The binder covers a largely looped surface of a spike base protein from Ruegeria (RCAP_Rcc01079 family), where aromatic and aliphatic side chains lie beside a short acidic helix.

Target sequence: MPTIDPYSGYGQSPDGPYENAVEVQADDNNDLPVIPGALVLNSYWETPLPVRMTLQNGNAVTLRLLPGIIHRIRPKRIHVTGSTLVPEDASFTLLW

Starting design, an 83-residue minibinder: SMPLKLMKKYVLEVAKENPDFKGFDDVYNALDAMEKAAPPGEELVEATQVRAAFIAAAKKNGQSKDQAKAMFREVMKKYLAAQ

This is the structural model for those sequences.
């Protein structure tokens, strides 16, 4: 029996559940492949991780992201420099 | 960025806990050299630089990259737990 989507025929709401995901690493040199509606930190460590990001307005911010939590922020780039991470030990699931 | 003074401290602590890894003196000395070369008030290090120091130290002492990564992660664990 095929899976039924009871919401078939409705457009995706900007504040509704996310239907798309991609996993990325921090990268000082490239913008993200999408500007997400939210992101999740996947980390080797269980503690909050300082992560430096550039937002759409061009401002850089460093946030202490909690692993495994959905953070509703829309960065265009996630940096290695200025973050307390190495790309091998931390990744980001972008949701939109 | 992380304070070099703190990272040197945590390297020494992890060294006492992990006698099988032979590269801790080399890592400590690399971080100490970075601290001495840094402009005043800018004695900071990136996580990637600390990891690179562990990998280089392991290679110099004939130990595996996996051992270096494990020891780096122990140092980072101490730093992150204190924040």
């Amino acid at each position: 029996m095929p899976t039924i989507d009871p919401y078939s025929g409705y457009g995706q709401s900007p504040d509704g559940p996310y239907e798309n995901a991609v996993e990325v690493q921090a990268d000082d040199n490239n913008d993200l492949p999408v500007i997400p509606g939210a992101l999740v930190l996947n980390s080797y460590w269980e503690t909050p991780l300082p992560v430096r990001m550039t937002l759409q307005n061009g401002n850089a911010v460093t946030l202490r992201l909690l692993p495994g939590i959905i953070h509703r922020i829309r960065p265009k780039r996630i940096h290695v420099t200025g973050s307390t991470l190495v790309p091998e030990d931390a990744s980001f699931t972008l949701l939109w | 960025s992380m304070p070099l003074k703190l990272m040197k401290k945590y390297v020494l602590e992890v060294a006492k806990e992990n006698p099988d890894f032979k590269g801790f003196d080399d890592v400590y000395n690399a971080l100490d050299a970075m601290e001495k070369a840094a402009p005043p008030g800018e004695e900071l290090v990136e996580a990637t630089q600390v990891r690179a120091a562990f990998i280089a130290a392991a290679k110099k002492n004939g130990q595996s990259k996996d051992q270096a990564k494990a020891m780096f992660r122990e140092v980072m664990k101490k730093y992150l737990a204190a924040q």

The binder's helices 3 and 4 face two stretches of the target, Y44 to P50 and V80 to D89. Every structure and outcome here comes from a prediction model, and none has been confirmed by experiment. Each candidate is made from, and compared with, the best design so far, called the parent. Replacements are always in the binder.

Problem: What does R to F at position 73, in helix 4, do?

Solution: Predicted affinity falls sharply. The arginine lies against the target's Y44 and W45, makes a backbone hydrogen bond to W45 and forms a salt bridge with D89. With phenylalanine, the model cannot place the binder reliably. A ring might suit the aromatic neighbors, but it cannot pair with aspartate.

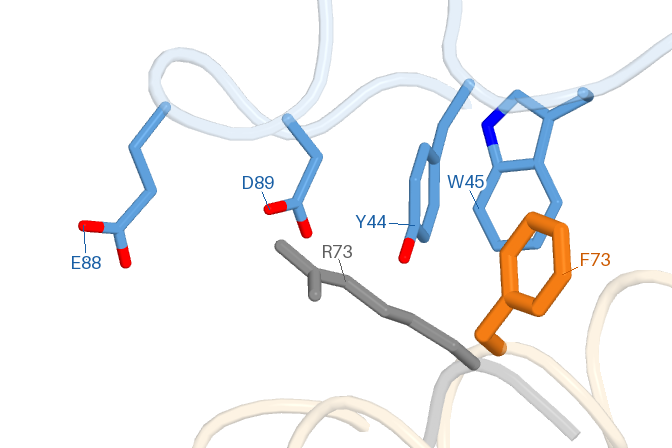
R to F at position 73 near target Y44, W45, E88 and D89, with the old side chain gray, the new one orange and the target's residues blue. In every panel, a dashed line is a polar contact in that particular model; the text counts only contacts that most of the models share.

Problem: How does M to L at position 76, also in helix 4, fare?

Solution: The calculation strongly favors it. Methionine touches the target's W45, whereas leucine reaches both W45 and T84, and the binder's F72 now meets W45 too. The compact, branched side chain probably fits better between the two target loops. This candidate becomes the parent.

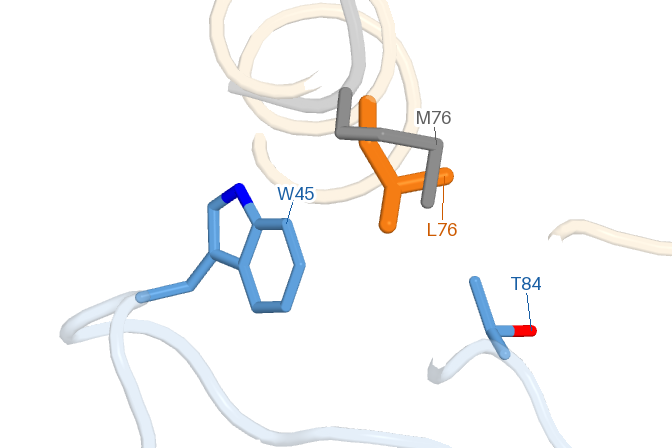
M to L at position 76, with target W45 and T84.

Problem: What follows from L to F at position 76?

Solution: Predicted affinity drops a long way. Phenylalanine still touches the target's W45 and T84, and binder R51 gains contact with target E88. However, binder F72 leaves W45, R73 loses its backbone hydrogen bond to W45, and L80 leaves T84. The larger ring seems to push its neighbors out of place.

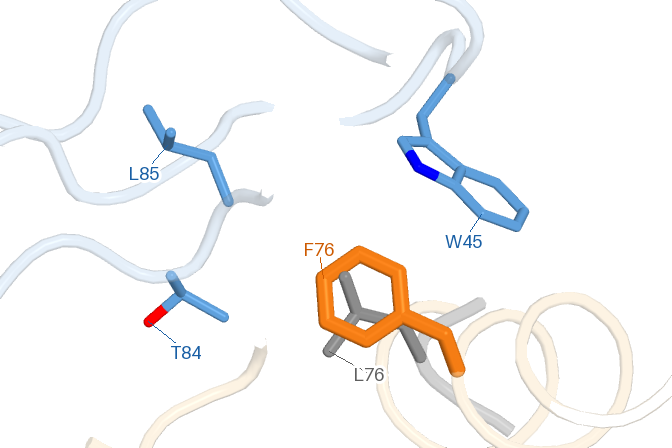
L to F at position 76, with target W45, T84 and L85.

Problem: And L to P at position 76?

Solution: This is heavily disfavored by the calculation. Leucine's contacts with target W45 and T84 give way to a complex too uncertain to interpret. Proline lacks the amide hydrogen that a helix needs, so it may distort helix 4.

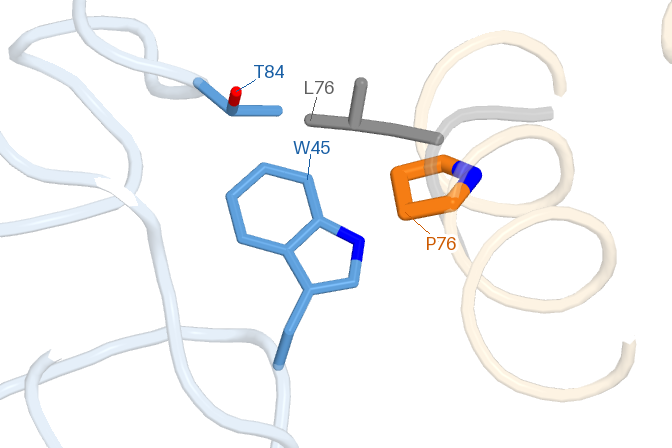
L to P at position 76, laid onto the parent's pose, with target W45 and T84.

Problem: What comes of R to H at position 51, in helix 3?

Solution: Predicted affinity rises. Histidine keeps arginine's contact with the target's V86 but gives up the salt bridge to E88, and binder T48 loosens from V86. These losses do not explain the gain, though they suggest that this salt bridge is dispensable, perhaps because binder K69 also pairs with E88. H51 is carried forward.

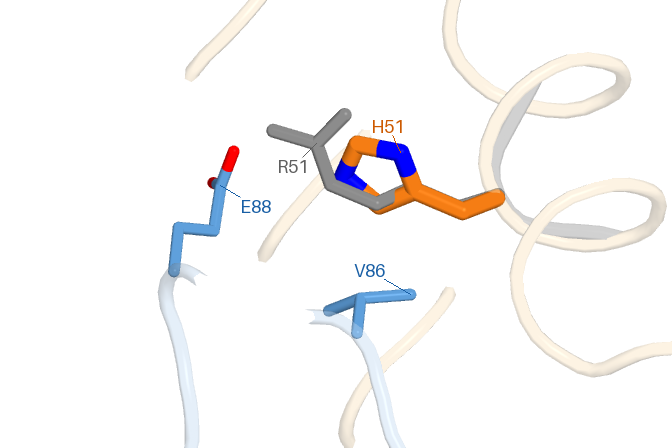
R to H at position 51, with target V86 and E88.

Problem: What is the joint effect of A to S at position 47, T to D at position 48, L to D at position 76 and L to F at position 80?

Solution: Predicted affinity falls steeply, and no dependable arrangement emerges. In the parent, A47 rests against target T84 and L85, T48 grazes the region around V86, and L76 and L80 both meet W45 and T84. Burying aspartate at position 76 could be costly, but no replacement can be singled out.

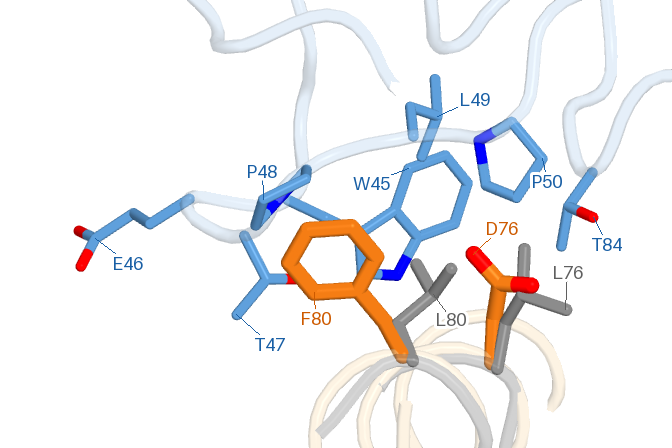
L to F at position 80 and L to D at position 76, laid onto the parent's pose, with target W45, T47, L49 and T84 among the residues drawn.

Problem: What does L to T at position 44, in a binder loop, do?

Solution: Predicted affinity is essentially unchanged. Neither side chain holds a steady contact with the target, which may be why the added polarity matters little. The parent stays.

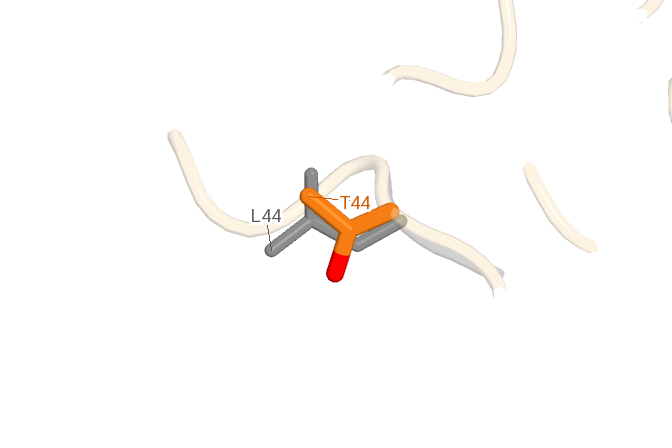
L to T at position 44, with no target residue close enough to draw.

Problem: How do K to N at position 5, L to T at position 44, K to H at position 78 and A to H at position 81 fare together?

Solution: The calculation favors the combination. Positions 5 (helix 1), 44 and 78 (helix 4) make no lasting target contact before or after. H81, near the end of helix 4, reaches the target's T47, which alanine does not. That contact may help, as may removing two lysine charges, but neither effect is isolated. All four replacements enter the parent.

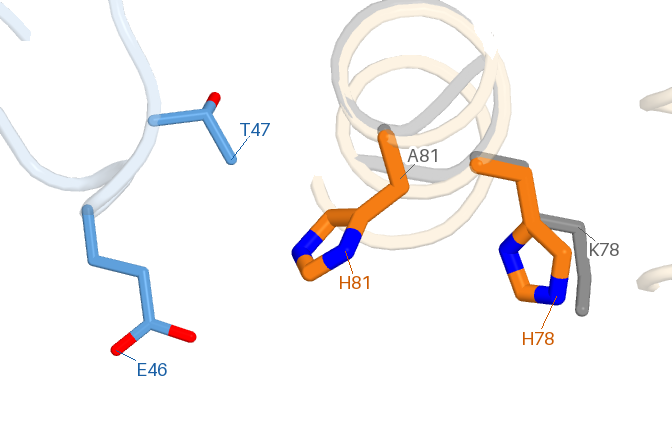
A to H at position 81 and K to H at position 78, with target E46 and T47.

Problem: What happens with A to W at position 47, in helix 3?

Solution: A large fall in affinity is predicted. Alanine sits against the target's T84 and L85, while tryptophan leaves the binder's placement uncertain. This close approach probably has no room for a double ring.

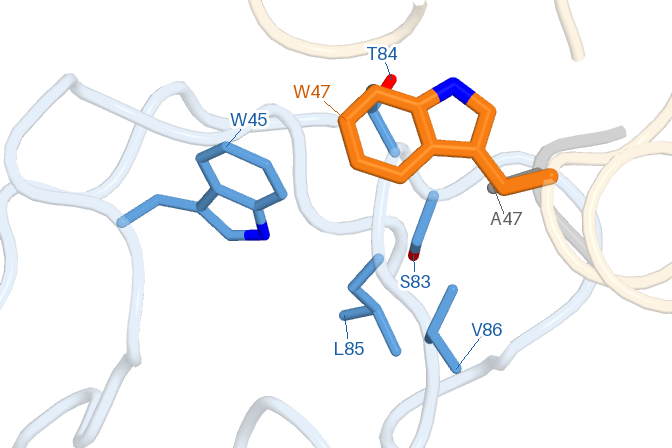
A to W at position 47, with target W45 and S83 to V86.

Problem: How does L to T at position 80, in helix 4, compare?

Solution: Predicted affinity falls. Leucine spans the target's W45, L49 and T84. Threonine keeps L49 and adds a hydrogen bond to target T47, but no longer reaches W45 or T84. The new bond apparently does not repay the lost nonpolar contact.

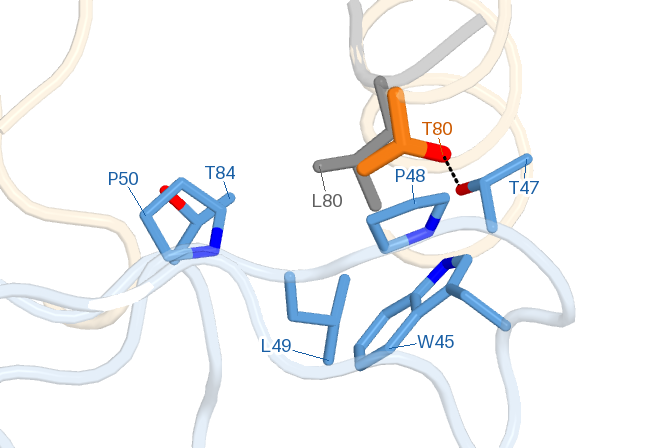
L to T at position 80, with target W45, T47 to P50 and T84.

Problem: What about L to Q at position 80?

Solution: The calculation strongly disfavors it, and the model settles on no trustworthy complex. Glutamine's polar amide is probably a poor match for the greasy patch that leucine covers on target W45, L49 and T84.

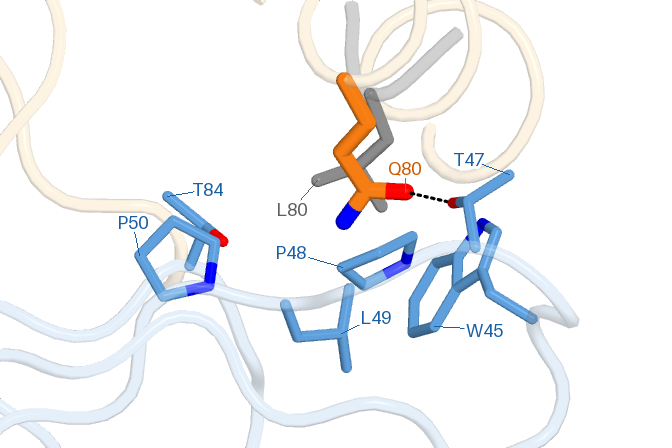
L to Q at position 80, with target W45, T47 to P50 and T84.

Problem: What does S to G at position 1, the binder's amino terminus, do?

Solution: Predicted affinity holds about level. Serine only brushes the target's G82, and glycine has no persistent contact, so there seems little to lose. The parent keeps serine.

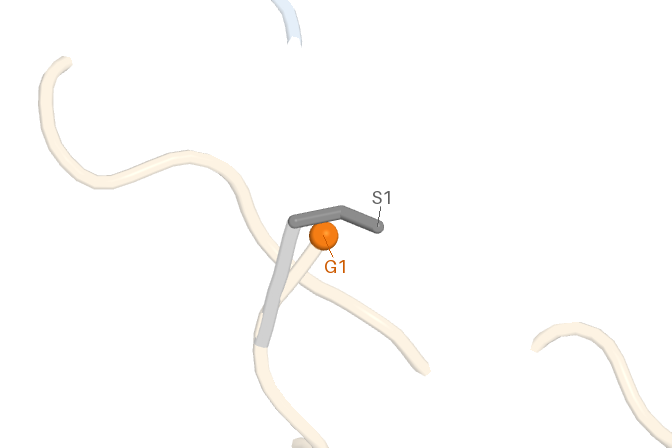
S to G at position 1, with no target residue near enough to show.

Problem: What results from T to S at position 48, K to I at position 69, R to I at position 73 and L to I at position 76?

Solution: Predicted affinity is much lower. I69 still touches target E88, and I73 meets W45 and V86, but the salt bridges to E88 and D89 are gone, as are the Y44 contact and the backbone bond to W45. I76 retains W45 and T84, while S48 only skims target V80. Binder H51 shifts from V86 to P87 and E88, hydrogen bonding to the latter, and binder M2 and A47 lose T84 and L85, respectively. The missing charge pairs are a plausible cause, though the replacements cannot be separated.

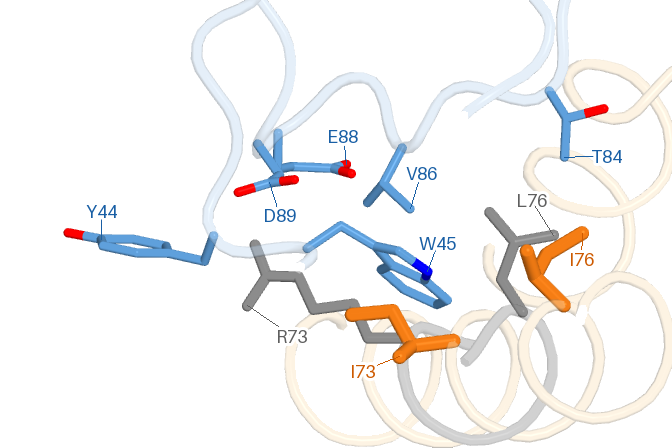
R to I at position 73 and L to I at position 76, with target Y44, W45, T84, V86, E88 and D89.

Problem: How does L to M at position 80 fare?

Solution: It is strongly disfavored by the calculation. Methionine meets target W45, L49 and T84 just as leucine does, and the only loss is binder K69's close packing against E88. The contacts hardly account for so large an effect.

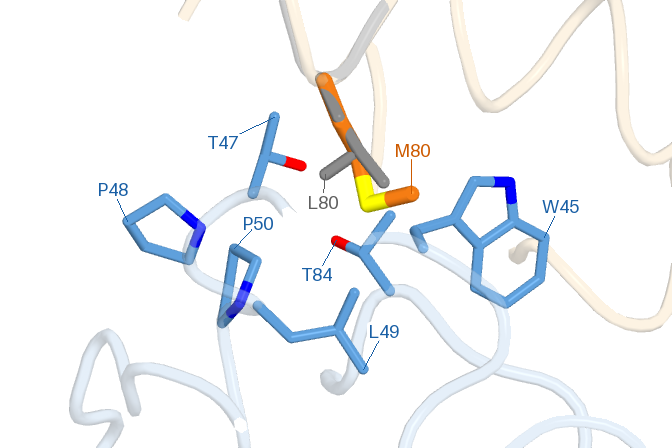
L to M at position 80, with target W45, T47 to P50 and T84.

Problem: What follows from R to K at position 73?

Solution: Predicted affinity drops sharply. Lysine preserves the contacts with target Y44 and W45, the backbone hydrogen bond and the D89 salt bridge, although binder K69 no longer nestles against E88. Contacts alone leave the drop unexplained. Since phenylalanine also fares poorly, the site may need arginine's combination of charge and a flat group.

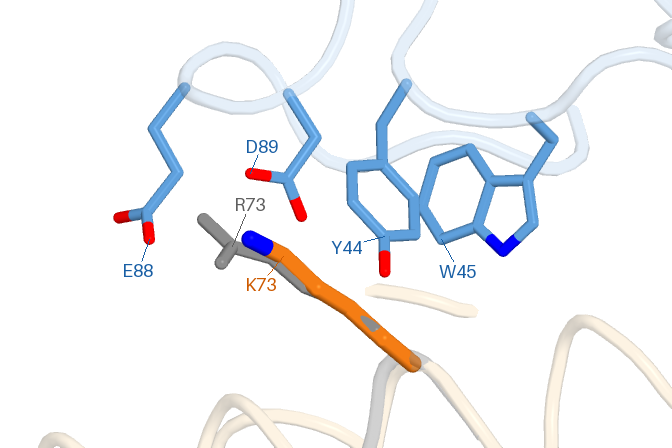
R to K at position 73, with target Y44, W45, E88 and D89.

Problem: What does F to M at position 72, in helix 4, do?

Solution: The calculation disfavors it. Phenylalanine bridges the target's W45 and V86, whereas methionine holds only V86. Binder T48 gains target P87, but binder A47 loses T84 and L85, and R73 no longer lies against W45. The rigid ring probably helps seat both helices.

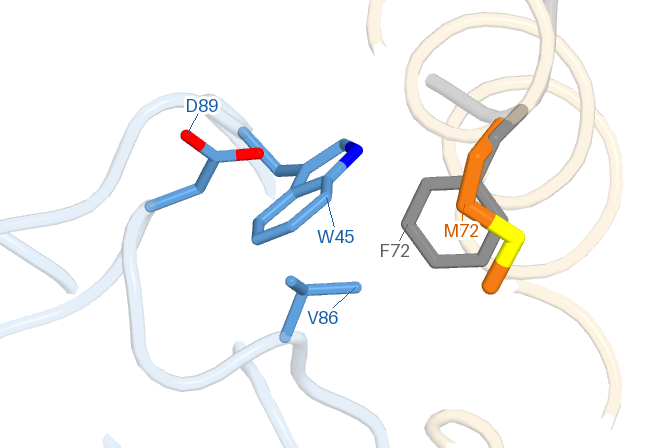
F to M at position 72, with target W45, V86 and D89.

Problem: And L to I at position 80?

Solution: Predicted affinity falls greatly. Isoleucine keeps target W45, L49 and T84 and adds T47, while binder M2 loses T84. These small shifts do not explain the result. With threonine, glutamine and methionine also disfavored, leucine's particular shape seems to matter as well as its greasiness.

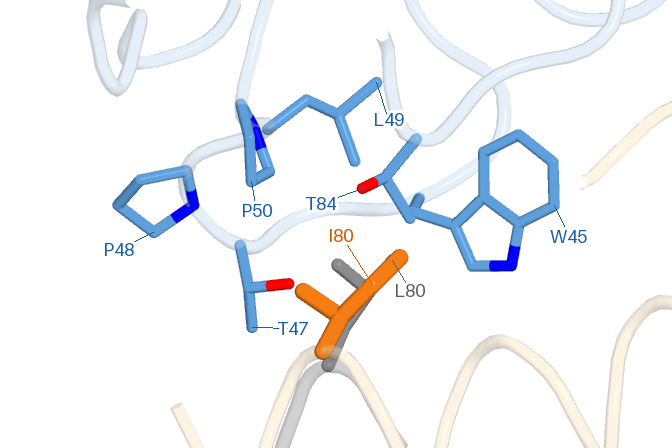
L to I at position 80, with target W45, T47 to P50 and T84.

The best design is the parent formed by the eighth candidate. It carries N5, T44, H51, L76, H78 and H81, and has a confidently modelled interface and a predicted affinity far above the starting design's.

Final design: SMPLNLMKKYVLEVAKENPDFKGFDDVYNALDAMEKAAPPGEETVEATQVHAAFIAAAKKNGQSKDQAKAMFREVLKHYLHAQ

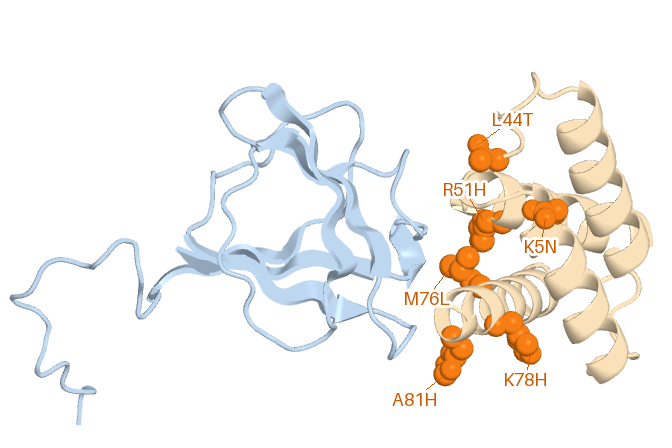
The final complex, with the target pale blue, the binder pale orange and the side chains that differ from the start as orange spheres.

Against this target, the predictions favor a closely fitted nonpolar core around its W45, L49, T84 and V86, supplied by the binder's F72, L76 and L80. At the acidic edge they favor arginine at binder position 73, paired with target D89, in designs that also retain K69 opposite E88. Binder position 47 does better with small alanine than with tryptophan, and position 51 with histidine than with arginine. Binder H81 adds a contact with target T47 whose separate worth is unknown, while positions 1 and 44 tolerate the changes tried.

The calculations argue against bulky rings at binder positions 47 and 76, proline at 76 and polar side chains at 80. They also disfavor seemingly conservative replacements, such as lysine at 73 and methionine or isoleucine at 80, even when the same target residues stay in contact.